The starting design was a nanobody modelled against the PqqA binding protein from Alphaproteobacteria. All structures and outcomes here were computational predictions, and none was measured in an experiment.

Target sequence: MAGAVVFGEDSVPHLPRGVRLKFDTPRDQWVLLAPERMFVLDEIAHEIIKCCDGEANVAAIVDDLSGRFEAPRDAVAKDVIALLQDFADKGVMDA

Starting nanobody: DVQLQASGGGSVQAGGSLRLSCVASQNLPDDYEMGWYRQVPGSQRERVALIKNSFILYAGSVEGRFTISRDNAKNSIYLQMNNLKPEDSAVYYCRALRNRNYWGQGTQVTVSS

The two are predicted to dock like this:
């Protein structure tokens, strides 16, 4: 069990080596491709993952997304961190 | 399988209002992303509005005029469309996404000058 990343507002998320976004044209959906694994993304998850460039921290991502989504900042922060933590636990998000 | 039934389209004059409804064949929890998309002939289908948990997202062209809402007791989402413009004319589709896409039938919206 590798040392797990714990996400907070200071974390700087990025996709690990070998993990990438791909549009699955036959199924009309975005996926996160990893070695031997594939994860279907909904549109909101896709928007969050597009922000995970290894440069912006979670606080900045949340500020940007809460300006684009009609939701209180604390709700956006909670949902973003929960998503990032889930993907980190699955080995497809790093910080 | 989830089936989606969209309704509420029609013809209105510019400035008018319509309310679209989309009923799912089964209960969909709040973390199930649902939304409205629209398409005019010859163009790609475009995202209009999404709802998932606390997140609501609108296309810039409809922000302030359209409101998406969800009523889980009725397994439904709605799109309230106010101050309609001719460029809002399109076939509107509802979508639900979890493991795969589920699309409703289109409902035509026509806005005349």
């Amino acid at each position: 069990m590798a040392g797990a990343v714990v996400f907070g507002e200071d974390s700087v998320p990025h996709l690990p080596r070998g993990v990438r976004l791909k549009f699955d044209t036959p199924r009309d959906q975005w996926v996160l491709l990893a070695p031997e694994r594939m994860f279907v993304l909904d549109e909101i998850a896709h928007e969050i993952i597009k922000c995970c460039d290894g440069e912006a921290n979670v606080a900045a991502i949340v500020d940007d997304l809460s300006g684009r989504f009609e939701a209180p900042r604390d709700a956006v922060a909670k949902d973003v961190i929960a998503l990032l933590q889930d993907f980190a636990d699955k080995g497809v998000m790093d910080a | 399988d989830v089936q989606l039934q969209a309704s509420g389209g029609g013809s209105v004059q510019a400035g008018g209002s319509l309310r679209l409804s989309c009923v799912a064949s089964q209960n969909l929890p709040d973390d199930y992303e649902m939304g409205w998309y629209r398409q005019v002939p010859g163009s790609q289908r475009e995202r209009v509005a999404l709802i998932k948990n606390s997140f609501i997202l609108y296309a810039g062209s409809v922000e302030g005029r359209f409101t998406i809402s969800r009523d889980n007791a009725k397994n439904s989402i709605y799109l309230q469309m106010n101050n309609l413009k001719p460029e809002d004319s399109a076939v509107y589709y509802c979508r639900a996404l979890r493991n795969r896409n589920y699309w409703g039938q289109g409902t035509q919206v026509t806005v005349s000058s």

Residues are numbered sequentially along each chain, without an antibody numbering scheme. The nanobody sat on a largely acidic surface. Its CDR1 residue E33 met the start of a helix at target E43 and I44, while framework R47 paired with target E43 and E47. CDR2 covered a hydrophobic patch around target I44 and F69, and CDR3 reached toward target R27, D28 and D42. Each candidate was made from, and compared with, the best design so far, called the reference.

## Candidate 1: aromatic side chains

The first candidate combined F55->Y and Y58->F in CDR2 with R95->Y in CDR3. F55 had packed against target I44, I48, F69, V76 and D79, and Y58 against target E70. R95 had formed a salt bridge with target E43 and a hydrogen bond to the D28 backbone.

It scored below the reference, with no reliable placement on the target. Losing a charge pair or putting a hydroxyl into a greasy patch could each have been costly.

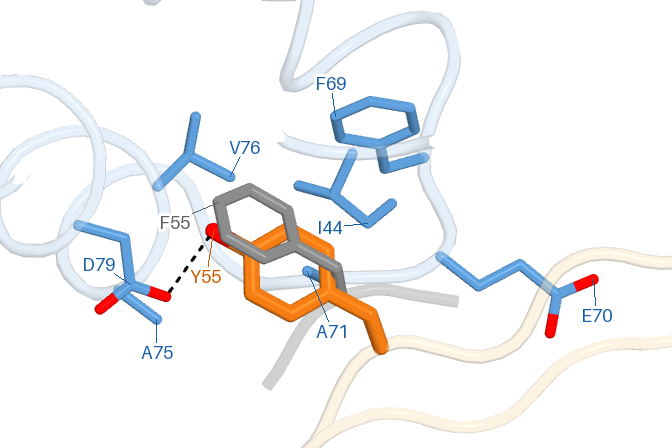
F55->Y beside target I44, F69, V76 and D79, with the old side chain gray, the new one orange and target residues blue. Each close-up shows one of several predicted models, with close polar atoms joined by dashes; the text counts only contacts that most of the models share.

## Candidate 2: positions 50 and 97

L50->Q changed a CDR2 leucine resting on target E43 and I44, and L97->I changed a CDR3 leucine resting on target D42.

The result was about level with the reference, which stayed. Q50 touched only target E43, while I97 still packed on D42. Binder I56 lost its backbone bond to target E70, and binder L57 its contact with F69, apparently at little net cost.

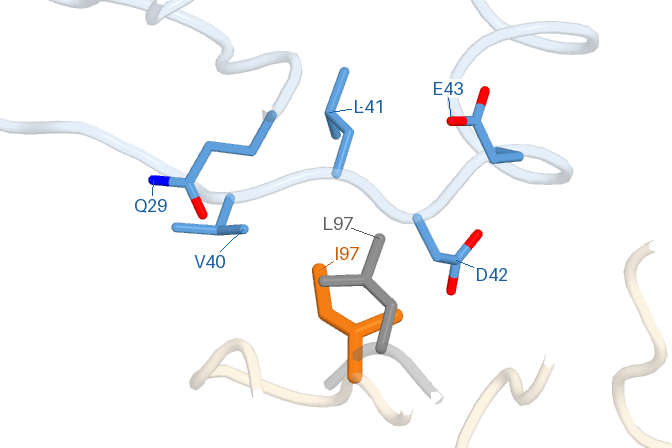
L97->I near target V40, L41 and D42.

## Candidate 3: small polar residues

In CDR2, S54->N replaced a serine that touched target A75 and hydrogen-bonded to D79. In CDR3, N99->D replaced a residue that only grazed target Q29 and V40.

This pair scored much like the reference and was not kept. N54 merely brushed target E70, A71 and A75, and D99 brushed V40, suggesting that the serine's hydrogen bond was dispensable.

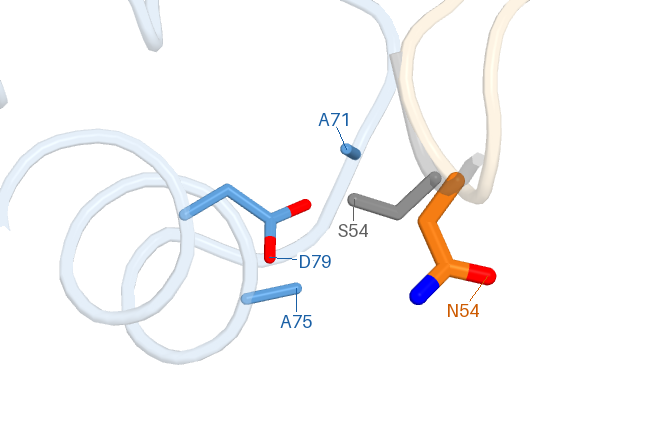
S54->N beside target A71, A75 and D79.

## Candidate 4: positions 56 and 97

I56->F enlarged a CDR2 residue whose backbone bonded to that of target E70. L97->S shrank the side chain lying against target D42.

The candidate fell below the reference, and its pose was uncertain. Serine may have been too small to keep the packing, or the new ring may have disturbed CDR2.

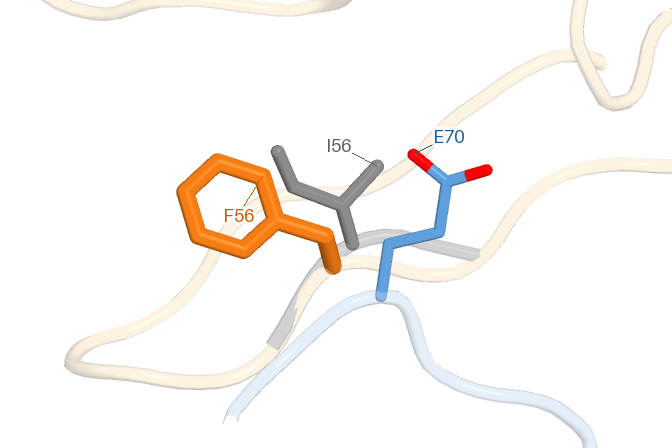
I56->F next to target E70.

## Candidate 5: prolines

E33->P replaced the glutamate that packed on target D42, E43 and I44 and hydrogen-bonded to the backbone of the latter two. N99->P altered a position at the fringe of the interface.

The score was far below the reference, and no dependable complex emerged. A carboxylate can cap the exposed backbone NH groups at the start of a helix, which was probably E33's role. Proline cannot do this, and either proline could also have distorted its loop.

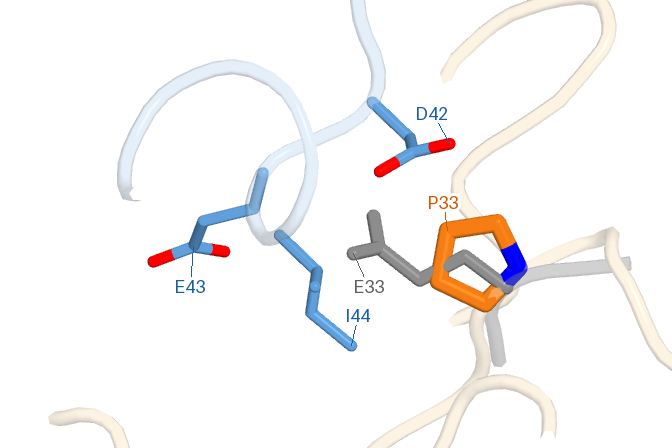
E33->P facing target D42, E43 and I44.

## Candidate 6: positions 50, 97 and 101

L50->Q and L97->I returned, at the sites touching target E43, I44 and D42. They were joined by N101->Q in CDR3, where asparagine had bonded to the backbone of target R27 and D28.

This candidate scored above the reference and replaced it, carrying all three substitutions forward. Q50 packed on target E43, I97 on D42, and Q101 bonded to the R27 backbone. The backbone bond of binder I56 moved from target E70 to F69, and binder R47 and R95 lost their salt bridges to E43. Since candidate 2 had been neutral, N101->Q made the difference in this setting, perhaps through its longer reach.

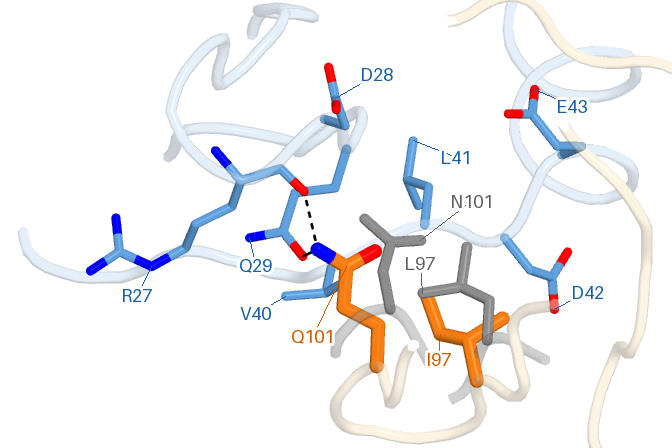
L97->I and N101->Q along target R27, D28, Q29 and D42.

## Candidate 7: smaller side chains

Y58->N removed the ring lying on target E70, and I97->G removed the side chain lying on target D42.

The design landed far below the reference and could not be placed with confidence. Both substitutions gave up packing surface, and glycine may also have loosened CDR3.

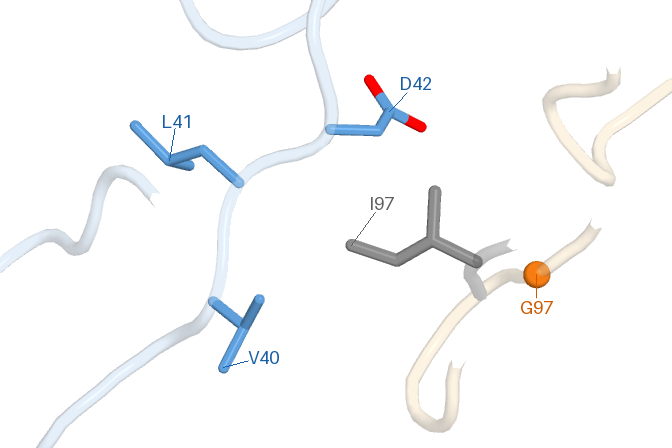
I97->G near target V40, L41 and D42.

## Candidate 8: lysines in CDR2

N53->K changed a residue that scarcely reached target D79, and Y58->K replaced the tyrosine on target E70.

The pair scored above the reference, and both lysines passed into the new one. K58 formed a salt bridge with target E70, and binder R47 regained its bridge to E43, whereas K53 remained marginal. The new charge pair at position 58 was the likelier source of the gain, although it was not tested alone.

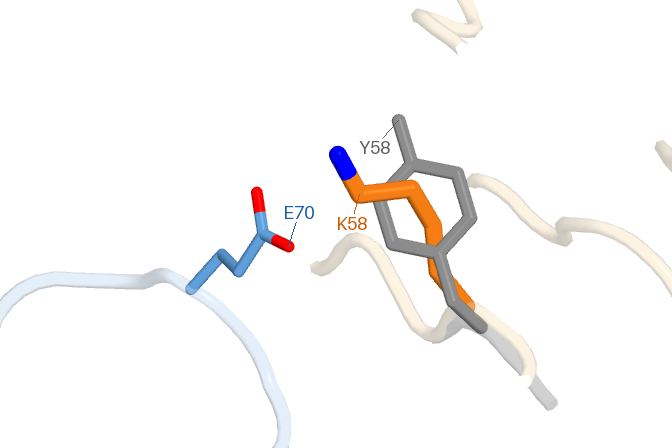
Y58->K beside target E70.

## Candidate 9: the middle of CDR2

K52->Y replaced a lysine paired with target D42. F55->M changed the residue on target I44, F69, V76 and D79, and I56->V shortened the one touching E70 and bonded to the F69 backbone.

Together they scored below the reference. M55 and V56 kept their predecessors' contacts, but Y52 only skimmed target I44. Binder K53 settled against target D79, and binder Q101 traded its R27 bond for one to Q29. The missing salt bridge to D42 seemed the most plausible cause.

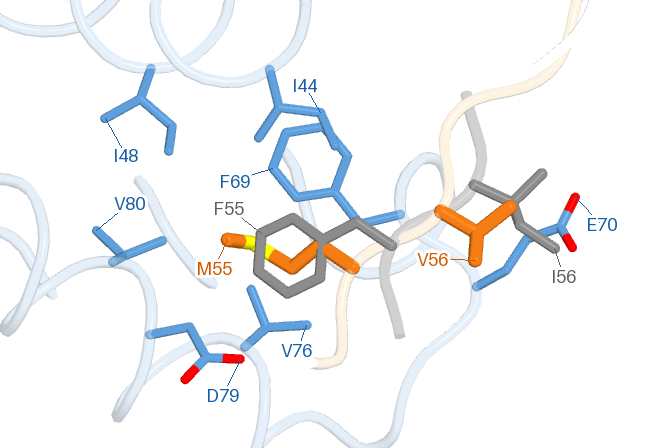
F55->M and I56->V among target I44, F69, E70, V76 and D79.

## Candidate 10: positions 58 and 101

K58->Y and Q101->N restored starting residues. K58 had paired with target E70, while Q101 had bonded to the target R27 backbone and packed on Q29.

A large drop below the reference followed. Y58 hardly met target E70, and N101 held no stable contact. Binder Y37 also lost its packing on target E43, and binder R47 its bridge to E47. The nanobody appeared to have loosened at several points.

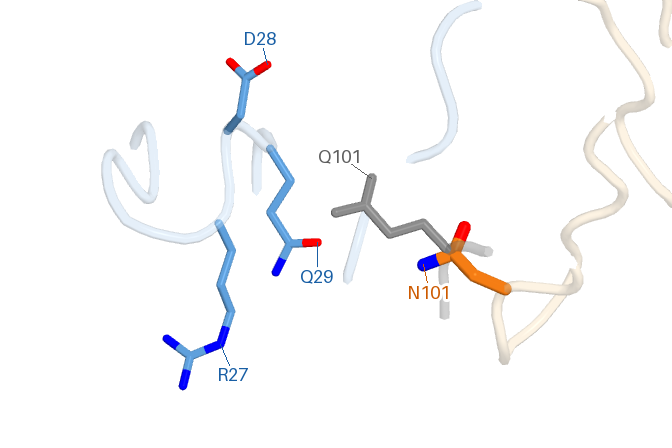
Q101->N near target R27, D28 and Q29.

## Candidate 11: positions 33 and 57

E33->K reversed the charge of the residue bonded to the target E43 and I44 backbone, close to acidic D42. L57->I reshaped a CDR2 residue touching target E43 and F69.

It scored far below the reference, without a trustworthy pose. Lysine might seem a better neighbor for target D42, but it cannot accept hydrogen bonds from backbone NH groups. That loss may have outweighed any attraction, though isoleucine's branching could also have contributed.

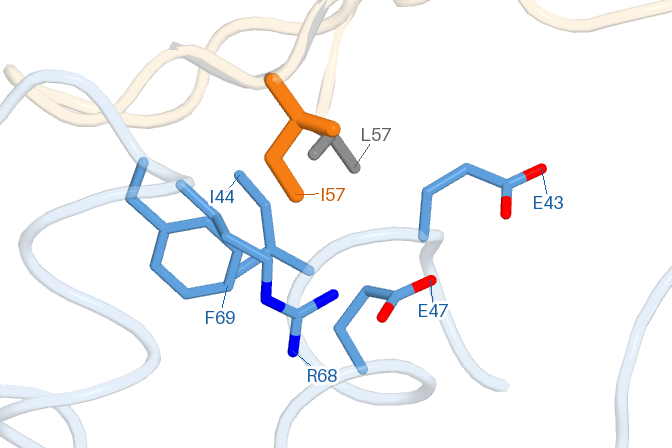
L57->I, overlaid on the reference's pose, near target E43, I44 and F69.

## Candidate 12: positions 33, 52 and 55

E33->H changed the apparent helix cap, K52->G removed the partner of target D42, and F55->L reduced the side chain on target I44, F69, V76 and D79.

This combination also came out far below the reference, with its placement unresolved. Disrupting the neighboring polar anchors together was a likely reason, and it left the leucine's own effect unreadable.

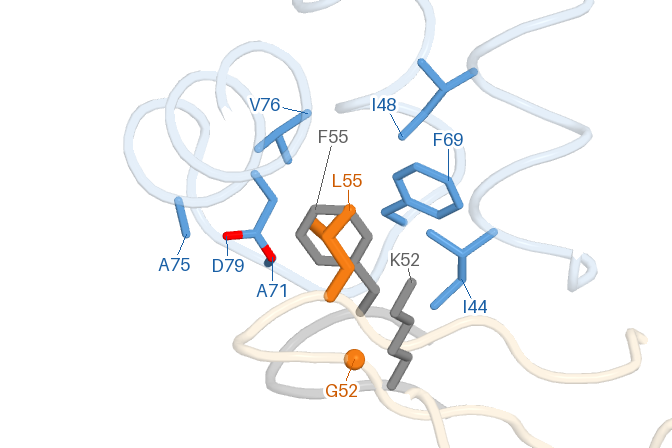
F55->L and K52->G near target I44, F69, V76 and D79.

## Candidate 13: positions 55 and 58

F55->L, on the hydrophobic patch, was now paired with K58->Y, at the salt bridge to target E70.

The candidate roughly matched the reference and was not adopted. L55 reached the same target residues as phenylalanine, so the patch did not appear to need a ring. Y58 packed on target E70. Either both substitutions were mild, or a gain from one offset a loss from the other.

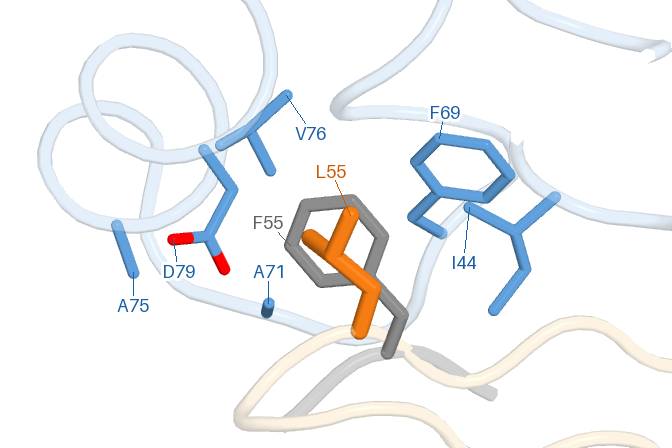
F55->L against target I44, F69, V76 and D79.

## Candidate 14: returning to starting residues

Q50->L, K58->Y and Q101->N reverted the residues contacting target E43, E70 and the R27/Q29 region, respectively.

The outcome was far below the reference. L50 regained target I44 and Y58 packed on E70, but N101 made only glancing contact with R27 and Q29. Binder R47 and L57 stopped packing on target E43. Candidates 10 and 14 shared Q101->N, whereas candidate 13 had tolerated Y58, again pointing to the value of glutamine's length.

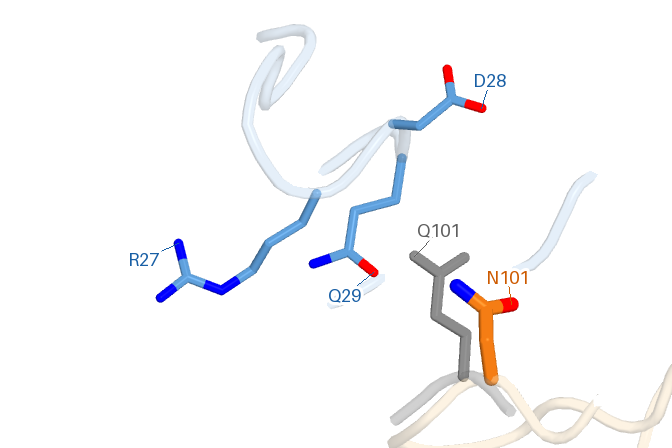
Q101->N facing target R27, D28 and Q29.

## Candidate 15: positions 53 and 55

K53->N reverted the lysine that just reached target D79, and F55->L again changed the residue on the hydrophobic patch.

The design scored above the reference and took its place, with both substitutions kept. N53 stayed peripheral, and L55 retained target I44, F69, V76 and D79. Binder I56 recovered its backbone bond to target E70, binder L57 reached I44, and binder Q101 added a hydrogen bond to Q29. The smaller leucine may have let CDR2 settle more snugly, though neither substitution was isolated.

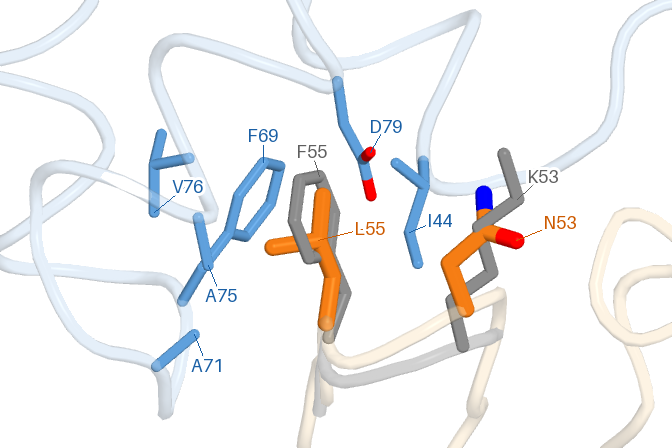
F55->L and K53->N beside target I44, F69, V76 and D79.

## Candidate 16: positions 50 and 53

Q50->K put a positive charge where glutamine had packed on target E43. N53->H enlarged the residue at the edge of target D79.

The score dropped far below the reference. K50 did form a salt bridge with target E43, and H53 packed on D79. However, binder Y37 lost its hydrogen bond and packing with E43, and binder R47 lost its bridge to E47. The lysine may have competed for an acid that already had partners.

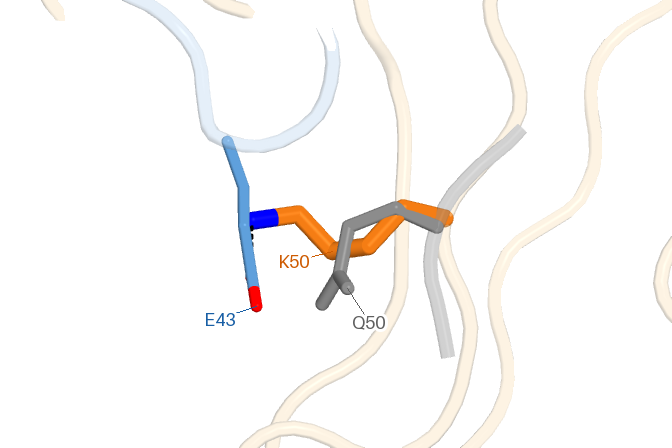
Q50->K next to target E43.

## Candidate 17: the basic residues at 52 and 95

K52->Y replaced the salt-bridge partner of target D42, and R95->K shortened a partner of target E43.

These substitutions left the candidate far below the reference. Y52 only brushed target D42, I44 and D79, and K95 barely reached E43. Both bridges were gone, suggesting that position 95 needed arginine's reach or shape as well as its charge.

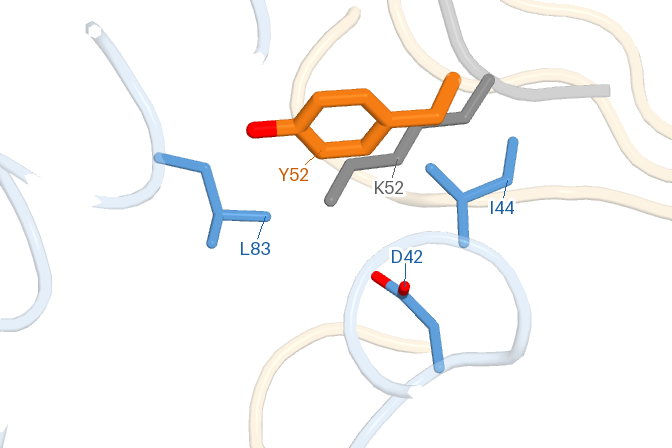
K52->Y near target D42, I44 and L83.

## Candidate 18: positions 57 and 97

L57->Q made a polar residue of the leucine on target E43, I44 and F69. I97->Y enlarged the side chain on target D42.

Here too the score lay far below the reference. Q57 kept only target F69, while Y97 spread over V40, L41 and D42. Binder S54 gained a bond to target D79, but binder R95 lost its E43 bridge and binder Q101 its R27 bond. The ring may have displaced CDR3 while glutamine weakened the hydrophobic packing.

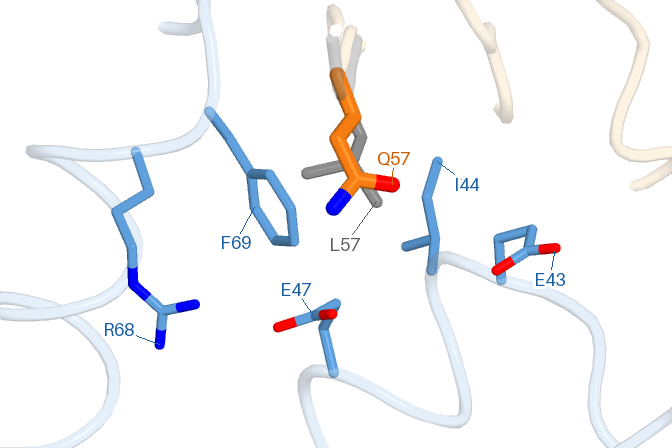
L57->Q beside target E43, I44 and F69.

## Candidate 19: CDR1 and CDR3 together

E33->H replaced the glutamate bonded to the target E43 and I44 backbone. I97->R brought a charge to the packing site on target D42, and N99->I changed a residue just touching target V40.

The candidate scored far below the reference and yielded no credible pose. Every candidate lacking E33 had ended this way, which supported a capping role, although each also carried other substitutions.

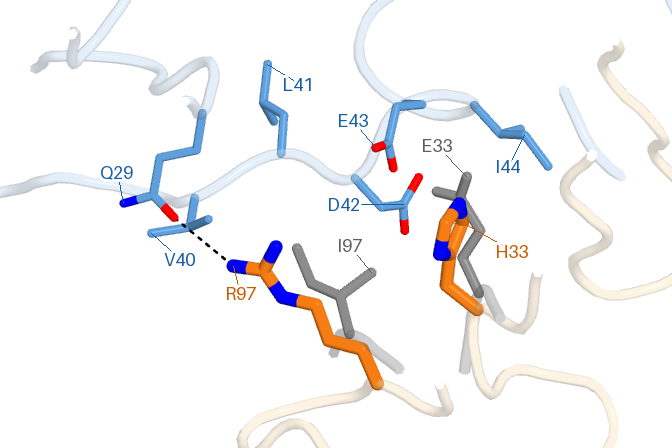
E33->H and I97->R around target V40, D42, E43 and I44.

## What the predictions favored

Candidate 15 was the best design overall. It scored far above the start, with a confidently predicted interface, and carried L50->Q, F55->L, Y58->K, L97->I and N101->Q.

Final nanobody: DVQLQASGGGSVQAGGSLRLSCVASQNLPDDYEMGWYRQVPGSQRERVAQIKNSLILKAGSVEGRFTISRDNAKNSIYLQMNNLKPEDSAVYYCRAIRNRQYWGQGTQVTVSS

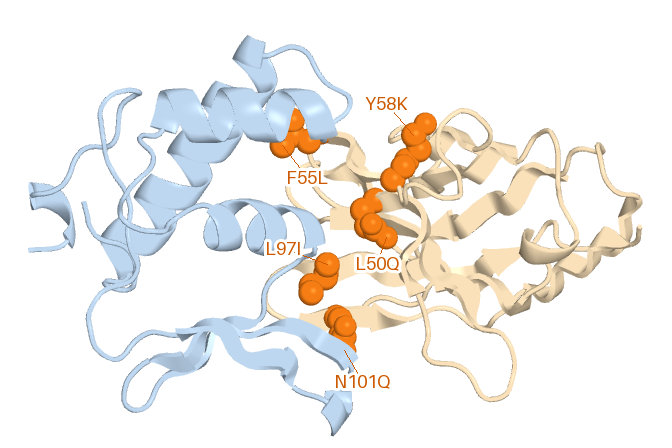
The whole final complex, with the target pale blue, the binder pale orange and side chains that differ from the start as orange spheres.

The predictions favored a glutamate at binder position 33 to meet the target's helix backbone, despite the like charge of D42 nearby. Around it, they favored well-placed basic residues: binder K52 for target D42, R47 and R95 for E43, R47 also for E47, and K58 for E70. Binder Y37 and a neutral Q50 completed the surroundings of target E43.

The target's I44, F69 and V76 patch suited hydrophobic side chains, with leucines at binder positions 55 and 57 beside the backbone bond from position 56. A medium aliphatic residue fitted position 97. Glutamine at 101, reaching target R27 and Q29, was the best-supported single substitution.

The predictions disfavored designs that replaced binder E33, K52, L57 or R95, shortened Q101, or put a tiny, bulky or charged residue at 97, though all of these came with other changes. Even on this acidic surface, added positive charge appeared useful only where it left existing hydrogen bonds and salt bridges intact.